# Side-chain changes in a minibinder against a Bacteroidota single-stranded DNA-binding protein

An arginine stands out among the mostly uncharged β-strand residues that form this site on the target, a single-stranded DNA-binding protein from Bacteroidota. An 89-residue helical minibinder was modelled against these strands. All structures, and all judgements of whether binding rose, fell or held, came from computation rather than measurement.

Target sequence: MNIIGRVTKDAEVRTLSNSKQVVNFSVAINDSYRNKAGERIEQTTYFDCAYWITPKVAEILTKGSIVELTGRVSARAWTGSNGETHAGLNFNTSQIKLHGGGKKSQMAQASTGNKNDKTAEDLPF

Starting binder: SSSSSSSEEVMRELQIELRQFIRRFDRVEKKAKKGNPKKAKKERDKVFKDFKRFVKKAKKNKDKLTPAMLLAMKVLMKVVAKQIFAPAQ

Initially, the binder's first helix placed R19 and R23 near that like-charged arginine, R72. Its third helix laid L76 against target V73, S74, A75 and L89, and paired K82 with target D31. Each variant was made from, and compared with, the working design, meaning the best so far.

## 1. I22Q/A68E/K78R

I22Q/A68E/K78R was likely a large improvement. In the first helix, Q22 kept the isoleucine's contact with target M1, added packing on R72 and hydrogen-bonded to the V73 backbone. In the third, A68 had rested on target A77 and T85, whereas E68 hydrogen-bonded to H86 and the A87 backbone. R78 exchanged the lysine's hydrogen bond to target Q43 for a salt bridge with D31 and packing on Y33.

The pose also shifted, pairing binder D26 with target R72 and binder E8 with target T79. Better polar pairing plausibly explained the gain, though no mutation was isolated. All three were carried into the working design.

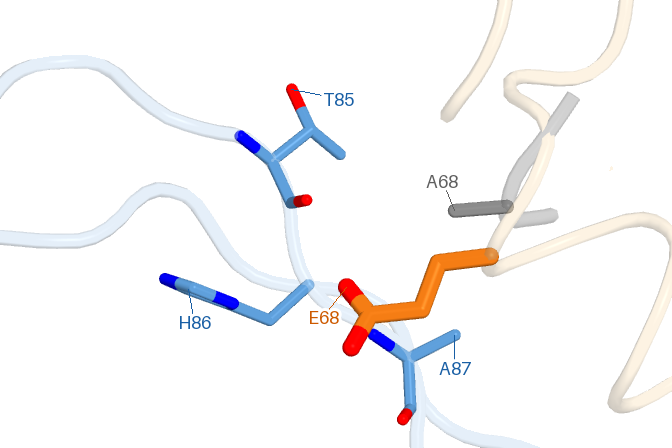
A68E beside target T85, H86 and A87, with the old side chain in gray, the new in orange and target residues in blue. Dashes in these pictures mark polar contacts in a single prediction; the text counts only contacts that most of the models share.

## 2. Q15I/D26W/V80I

Per the model, binding after Q15I/D26W/V80I moved sharply downward. In the first helix, I15 still touched target A75 but could not make the glutamine's hydrogen bond to its backbone, and W26 gave up the R72 salt bridge. These losses apparently outweighed the added contact of third-helix I80 with target V73.

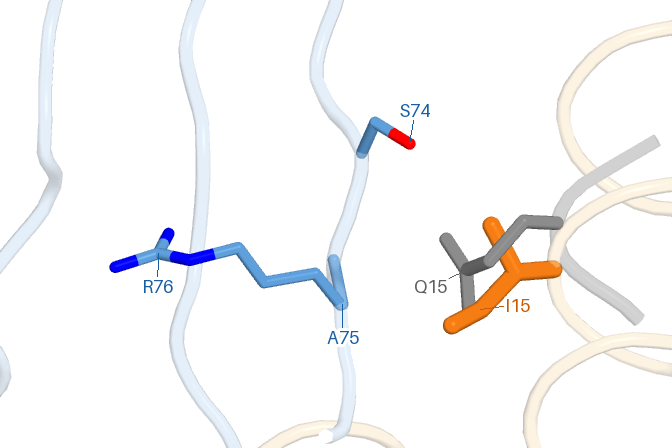
Q15I beside target S74, A75 and R76.

## 3. E8S/M69N

The complex bearing E8S/M69N was likely far looser than that of the working design. Binder E8 had hydrogen-bonded to target T79, and M69, in the third helix, had packed on A77 and A87. The shorter replacements may have fallen short of these partners, but no reliable pose emerged to show it.

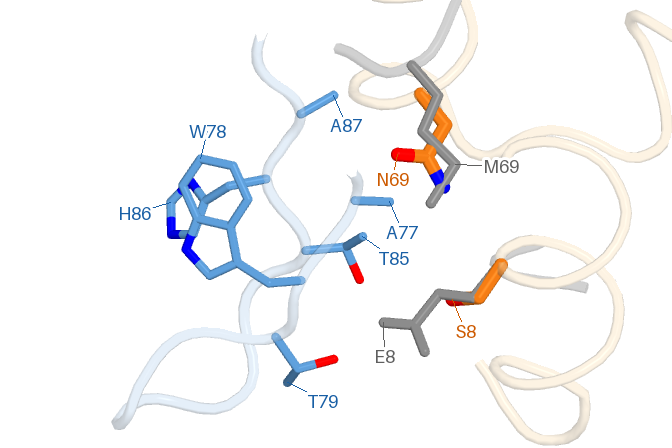
E8S/M69N laid onto the earlier pose, near target A77, T79 and A87.

## 4. E68D/R78E

E68D/R78E was likely a major setback. D68 kept its charge and touched target H86 but, being shorter by a methylene, seemingly could not reach the glutamate's hydrogen-bonding partners. E78 lost the arginine's contacts with target D31 and Y33, consistent with repulsion between carboxylates. Binder D26 also parted from R72.

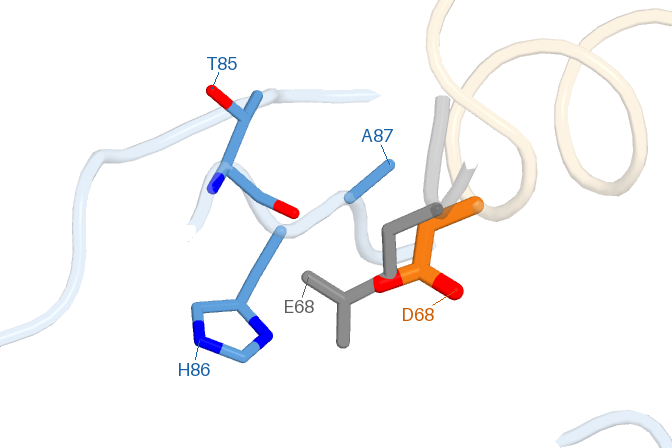
E68D beside target T85, H86 and A87.

## 5. F25K/E68I/V79S

Predicted binding fell steeply after F25K/E68I/V79S, and the binder could not be placed with confidence. Binder F25 and V79 had packed on target M1 and F47, respectively. The variant thus put polar groups at nonpolar contacts while removing the hydrogen-bonding carboxylate at 68, any of which could have contributed.

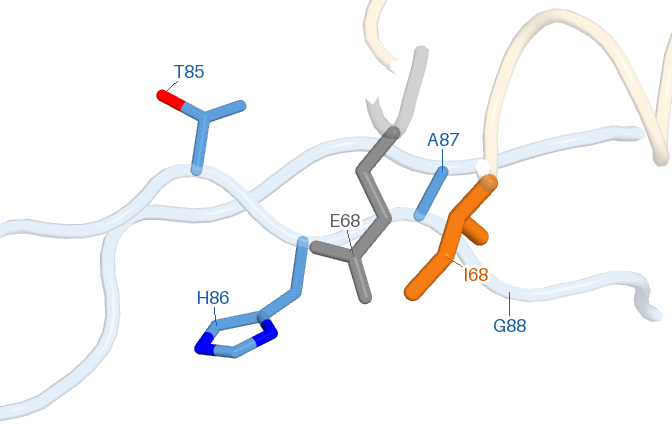
E68I beside target T85, H86 and A87.

## 6. E68S/M69R

With E68S/M69R, the complex was expected to be much looser. S68 lay against target T85 without the glutamate's hydrogen bonds, and R69 retained A77 but not A87. The pose shifted, separating binder E8 from T79 and F25 from M1, which suggested that this end of the third helix helped position the first.

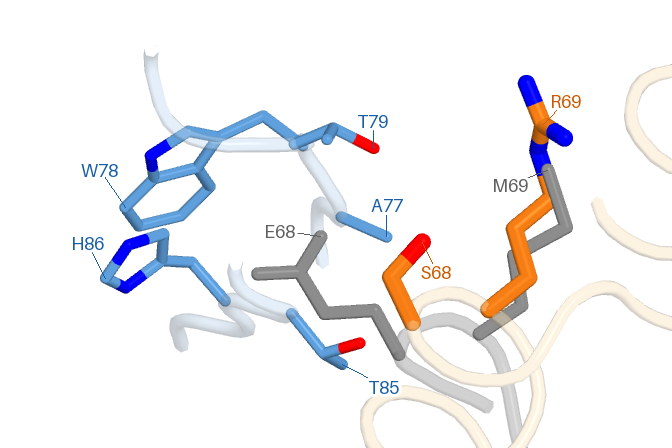
E68S/M69R near target A77, T85 and H86.

## 7. S4P/D26E/K82E

S4P/D26E/K82E was likely a large step backward, and gave no dependable pose. Binder S4 had only grazed target T79 and T85, and D26E preserved the charge facing R72. K82E, however, reversed the charge of a residue that had bonded to target D31 and the S32 backbone, making it a plausible but unproven cause.

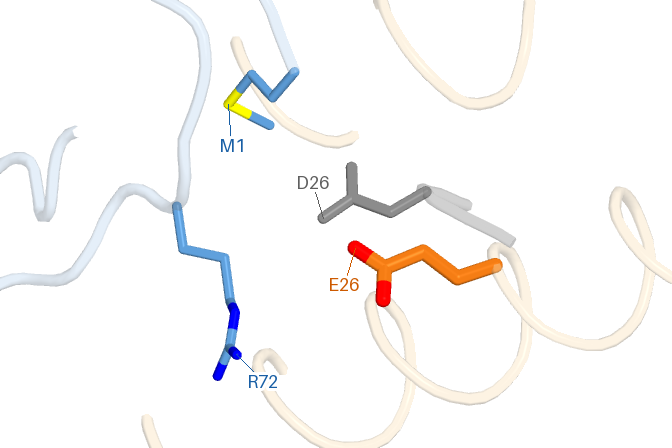
D26E beside target M1 and R72.

## 8. E8W/L18V/F25L

Modelled binding after E8W/L18V/F25L moved neither clearly up nor down. W8 traded the hydrogen bond to target T79 for packing on A77, W78 and T85. Further along the first helix, the smaller V18 and L25 lost a marginal contact with target V73 and the packing on M1, respectively. The broad indole may have offset these losses. The mutations were not retained.

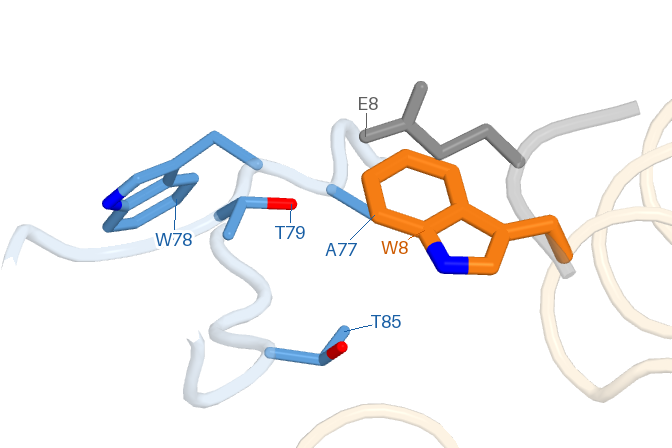
E8W beside target A77, W78, T79 and T85.

## 9. M11H/R23H/K82L

The complex carrying M11H/R23H/K82L was likely much weaker, and its geometry was uncertain. Binder M11 had lightly touched target A75, A77 and A87, while R23 had packed on R72 despite their like charges. Any relief of that repulsion was apparently insufficient, perhaps because leucine at 82 could not pair with target D31.

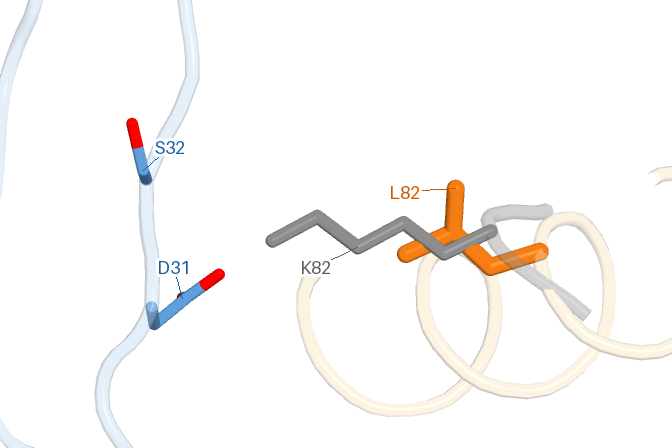
K82L laid onto the earlier pose, beside target D31 and S32.

## 10. Q15F/E68A

Q15F/E68A was likely a severe setback, with no trustworthy pose. Neither new side chain could hydrogen-bond, so the binder presumably lost its links to the target backbone at A75 and A87, and to H86.

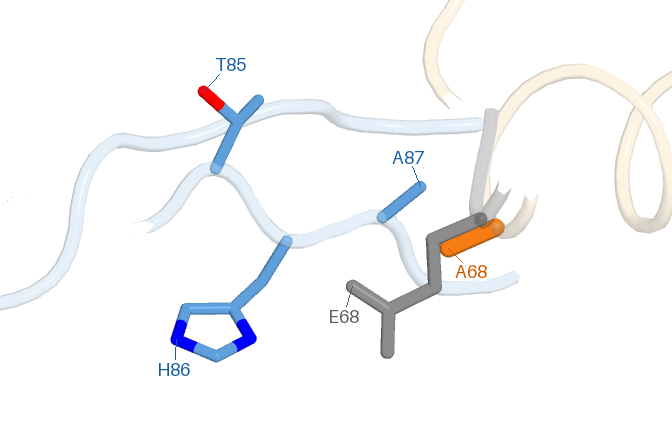
E68A laid onto the earlier pose, beside target T85, H86 and A87.

## 11. Q15F/Q22A/E68A

According to the model, binding after Q15F/Q22A/E68A also dropped far below that of the working design. Q22A additionally removed the amide that had bonded to the target's V73 backbone. Since the other two mutations had already left the pose unresolved, as it was here, the cost of Q22A could not be separated.

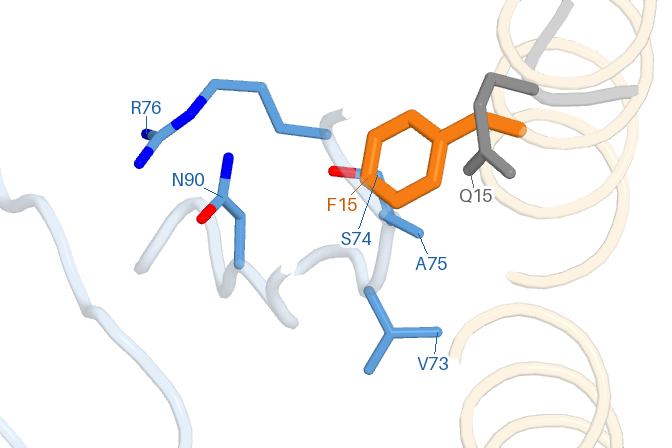
Q15F laid onto the earlier pose, near target S74, A75 and R76.

## 12. L76H/V80I

The complex formed with L76H/V80I was likely considerably looser. H76 kept target V73 and A75 but lost S74 and L89, while I80 lost the valine's contact with M1, and the pose shifted. A polar imidazole probably suited this largely nonpolar patch poorly, although V80I, present in variant 2 as well, could have contributed.

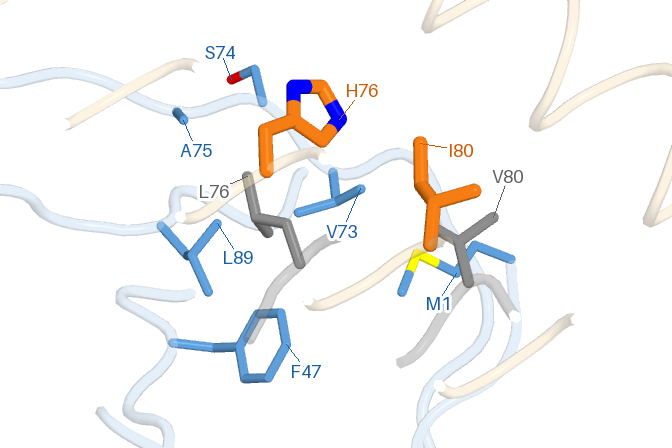
L76H/V80I among target M1, V73, A75 and L89.

## 13. M11Y/L18V/F25L

M11Y/L18V/F25L was likely a substantial loss. Y11 gained a hydrogen bond to the target's A75 backbone, but V18 and L25 again lacked steady contacts, and a shift in pose separated binder E8 from T79. Comparison with variant 8 suggested that Y11 was disruptive, that W8 had compensated for the shared mutations, or both.

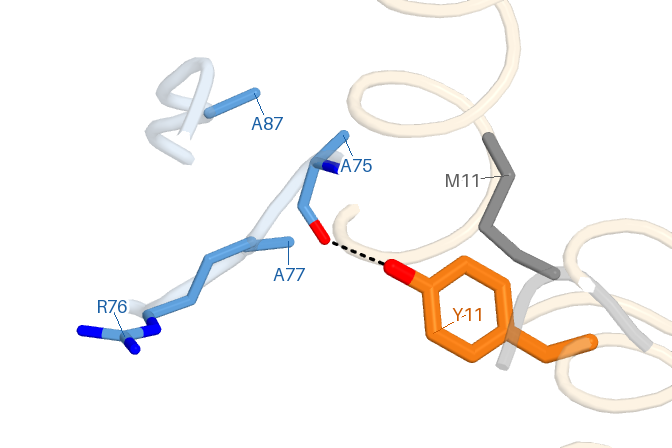
M11Y beside target A75, A77 and A87.

## 14. E8R/E68L

Computed binding moved far downward after E8R/E68L. R8 found no stable partner in place of target T79, and L68 packed on A77 and W78 instead of bonding to H86 and A87. In the shifted pose, binder Q15 also left target A75. The new nonpolar contacts seemingly could not replace the polar ones.

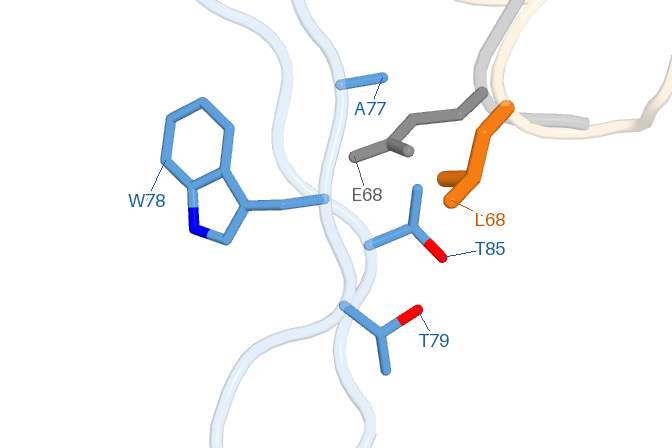
E68L near target A77, W78 and T85.

## 15. E8Q/A72Y/Q83Y

The complex bearing E8Q/A72Y/Q83Y was likely far less tight, and no convincing pose was found. E8Q neutralized the partner of target T79. In the third helix, A72 had skimmed target A75, A87 and L89, while Q83 had packed on M1 and N2 and bonded to the N2 backbone. Tyrosine may have been too bulky at either position.

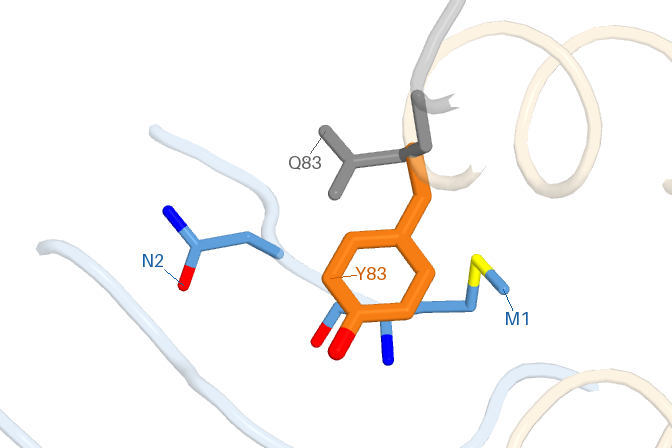
Q83Y laid onto the earlier pose, beside target M1 and N2.

## 16. E8P/D26S

E8P/D26S was likely a pronounced setback. Neither new residue held the target steadily, so the first helix lost both its hydrogen bond to T79 and its salt bridge to R72. Proline may also have disturbed the helix itself.

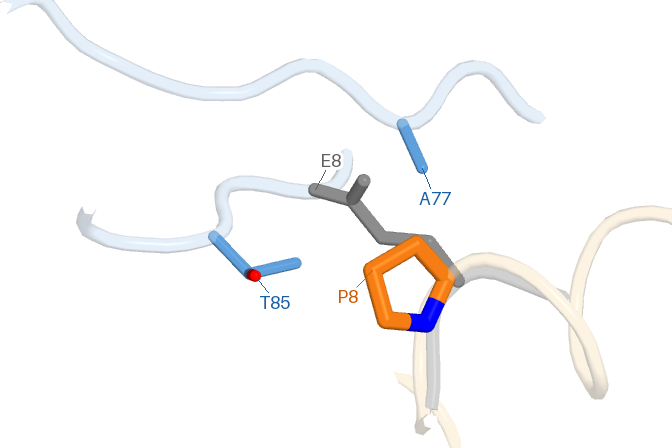
E8P near target A77 and T85.

## 17. F25Y/Q83N

Per the model, binding after F25Y/Q83N moved upward. Y25 packed on target M1 as phenylalanine had, and N83 preserved the glutamine's packing on M1 and N2 and its bond to the N2 backbone. These unchanged contacts did not explain the gain or show which mutation supplied it. Both were retained.

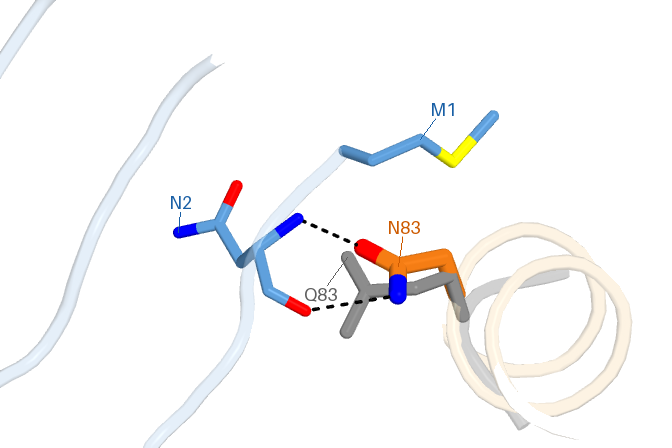
Q83N beside target M1 and N2.

## What the predictions favored

Variant 17 was the best design overall. It carried I22Q/F25Y/A68E/K78R/Q83N and had a confidently modelled interface, with predicted binding far above that of the starting binder.

Final binder: SSSSSSSEEVMRELQIELRQFQRRYDRVEKKAKKGNPKKAKKERDKVFKDFKRFVKKAKKNKDKLTPEMLLAMKVLMRVVAKNIFAPAQ

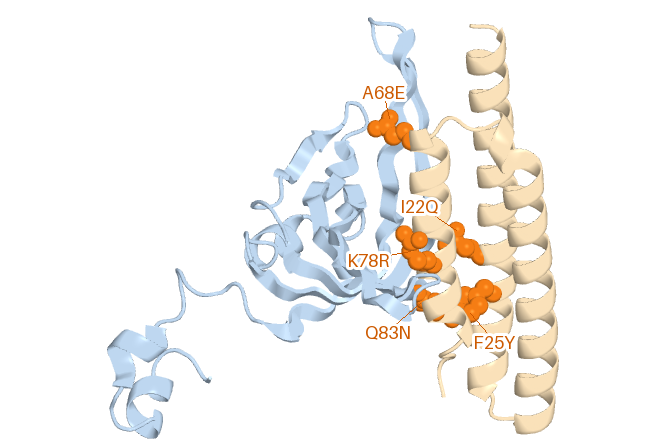
The final complex, with the target in pale blue, the binder in pale orange and side chains that differ from the start as orange spheres.

Because mutations always came in groups, preferences at single positions remained inferences. The predictions favored a nonpolar centre, with binder L76, V75, V79 and V80 covering target V73, L89, F47 and M1, an aromatic ring at 25 against M1, and M69 against A77. Around it, they favored side chains that hydrogen-bonded to the target's backbone: amides at 15, 22 and 83 for A75, V73 and N2, and glutamate at 68 for A87 as well as for contact with H86.

Charges were best matched, with aspartate at 26 facing target R72, and arginine at 78 and lysine at 82 facing D31. Position 8 accommodated glutamate or, in one combination, tryptophan. The predictions argued against acidic residues near D31, polar residues in the nonpolar centre, tyrosines at 72 and 83 together, and shortening E68 or trading the bonds of Q15 and E68 for hydrophobic bulk.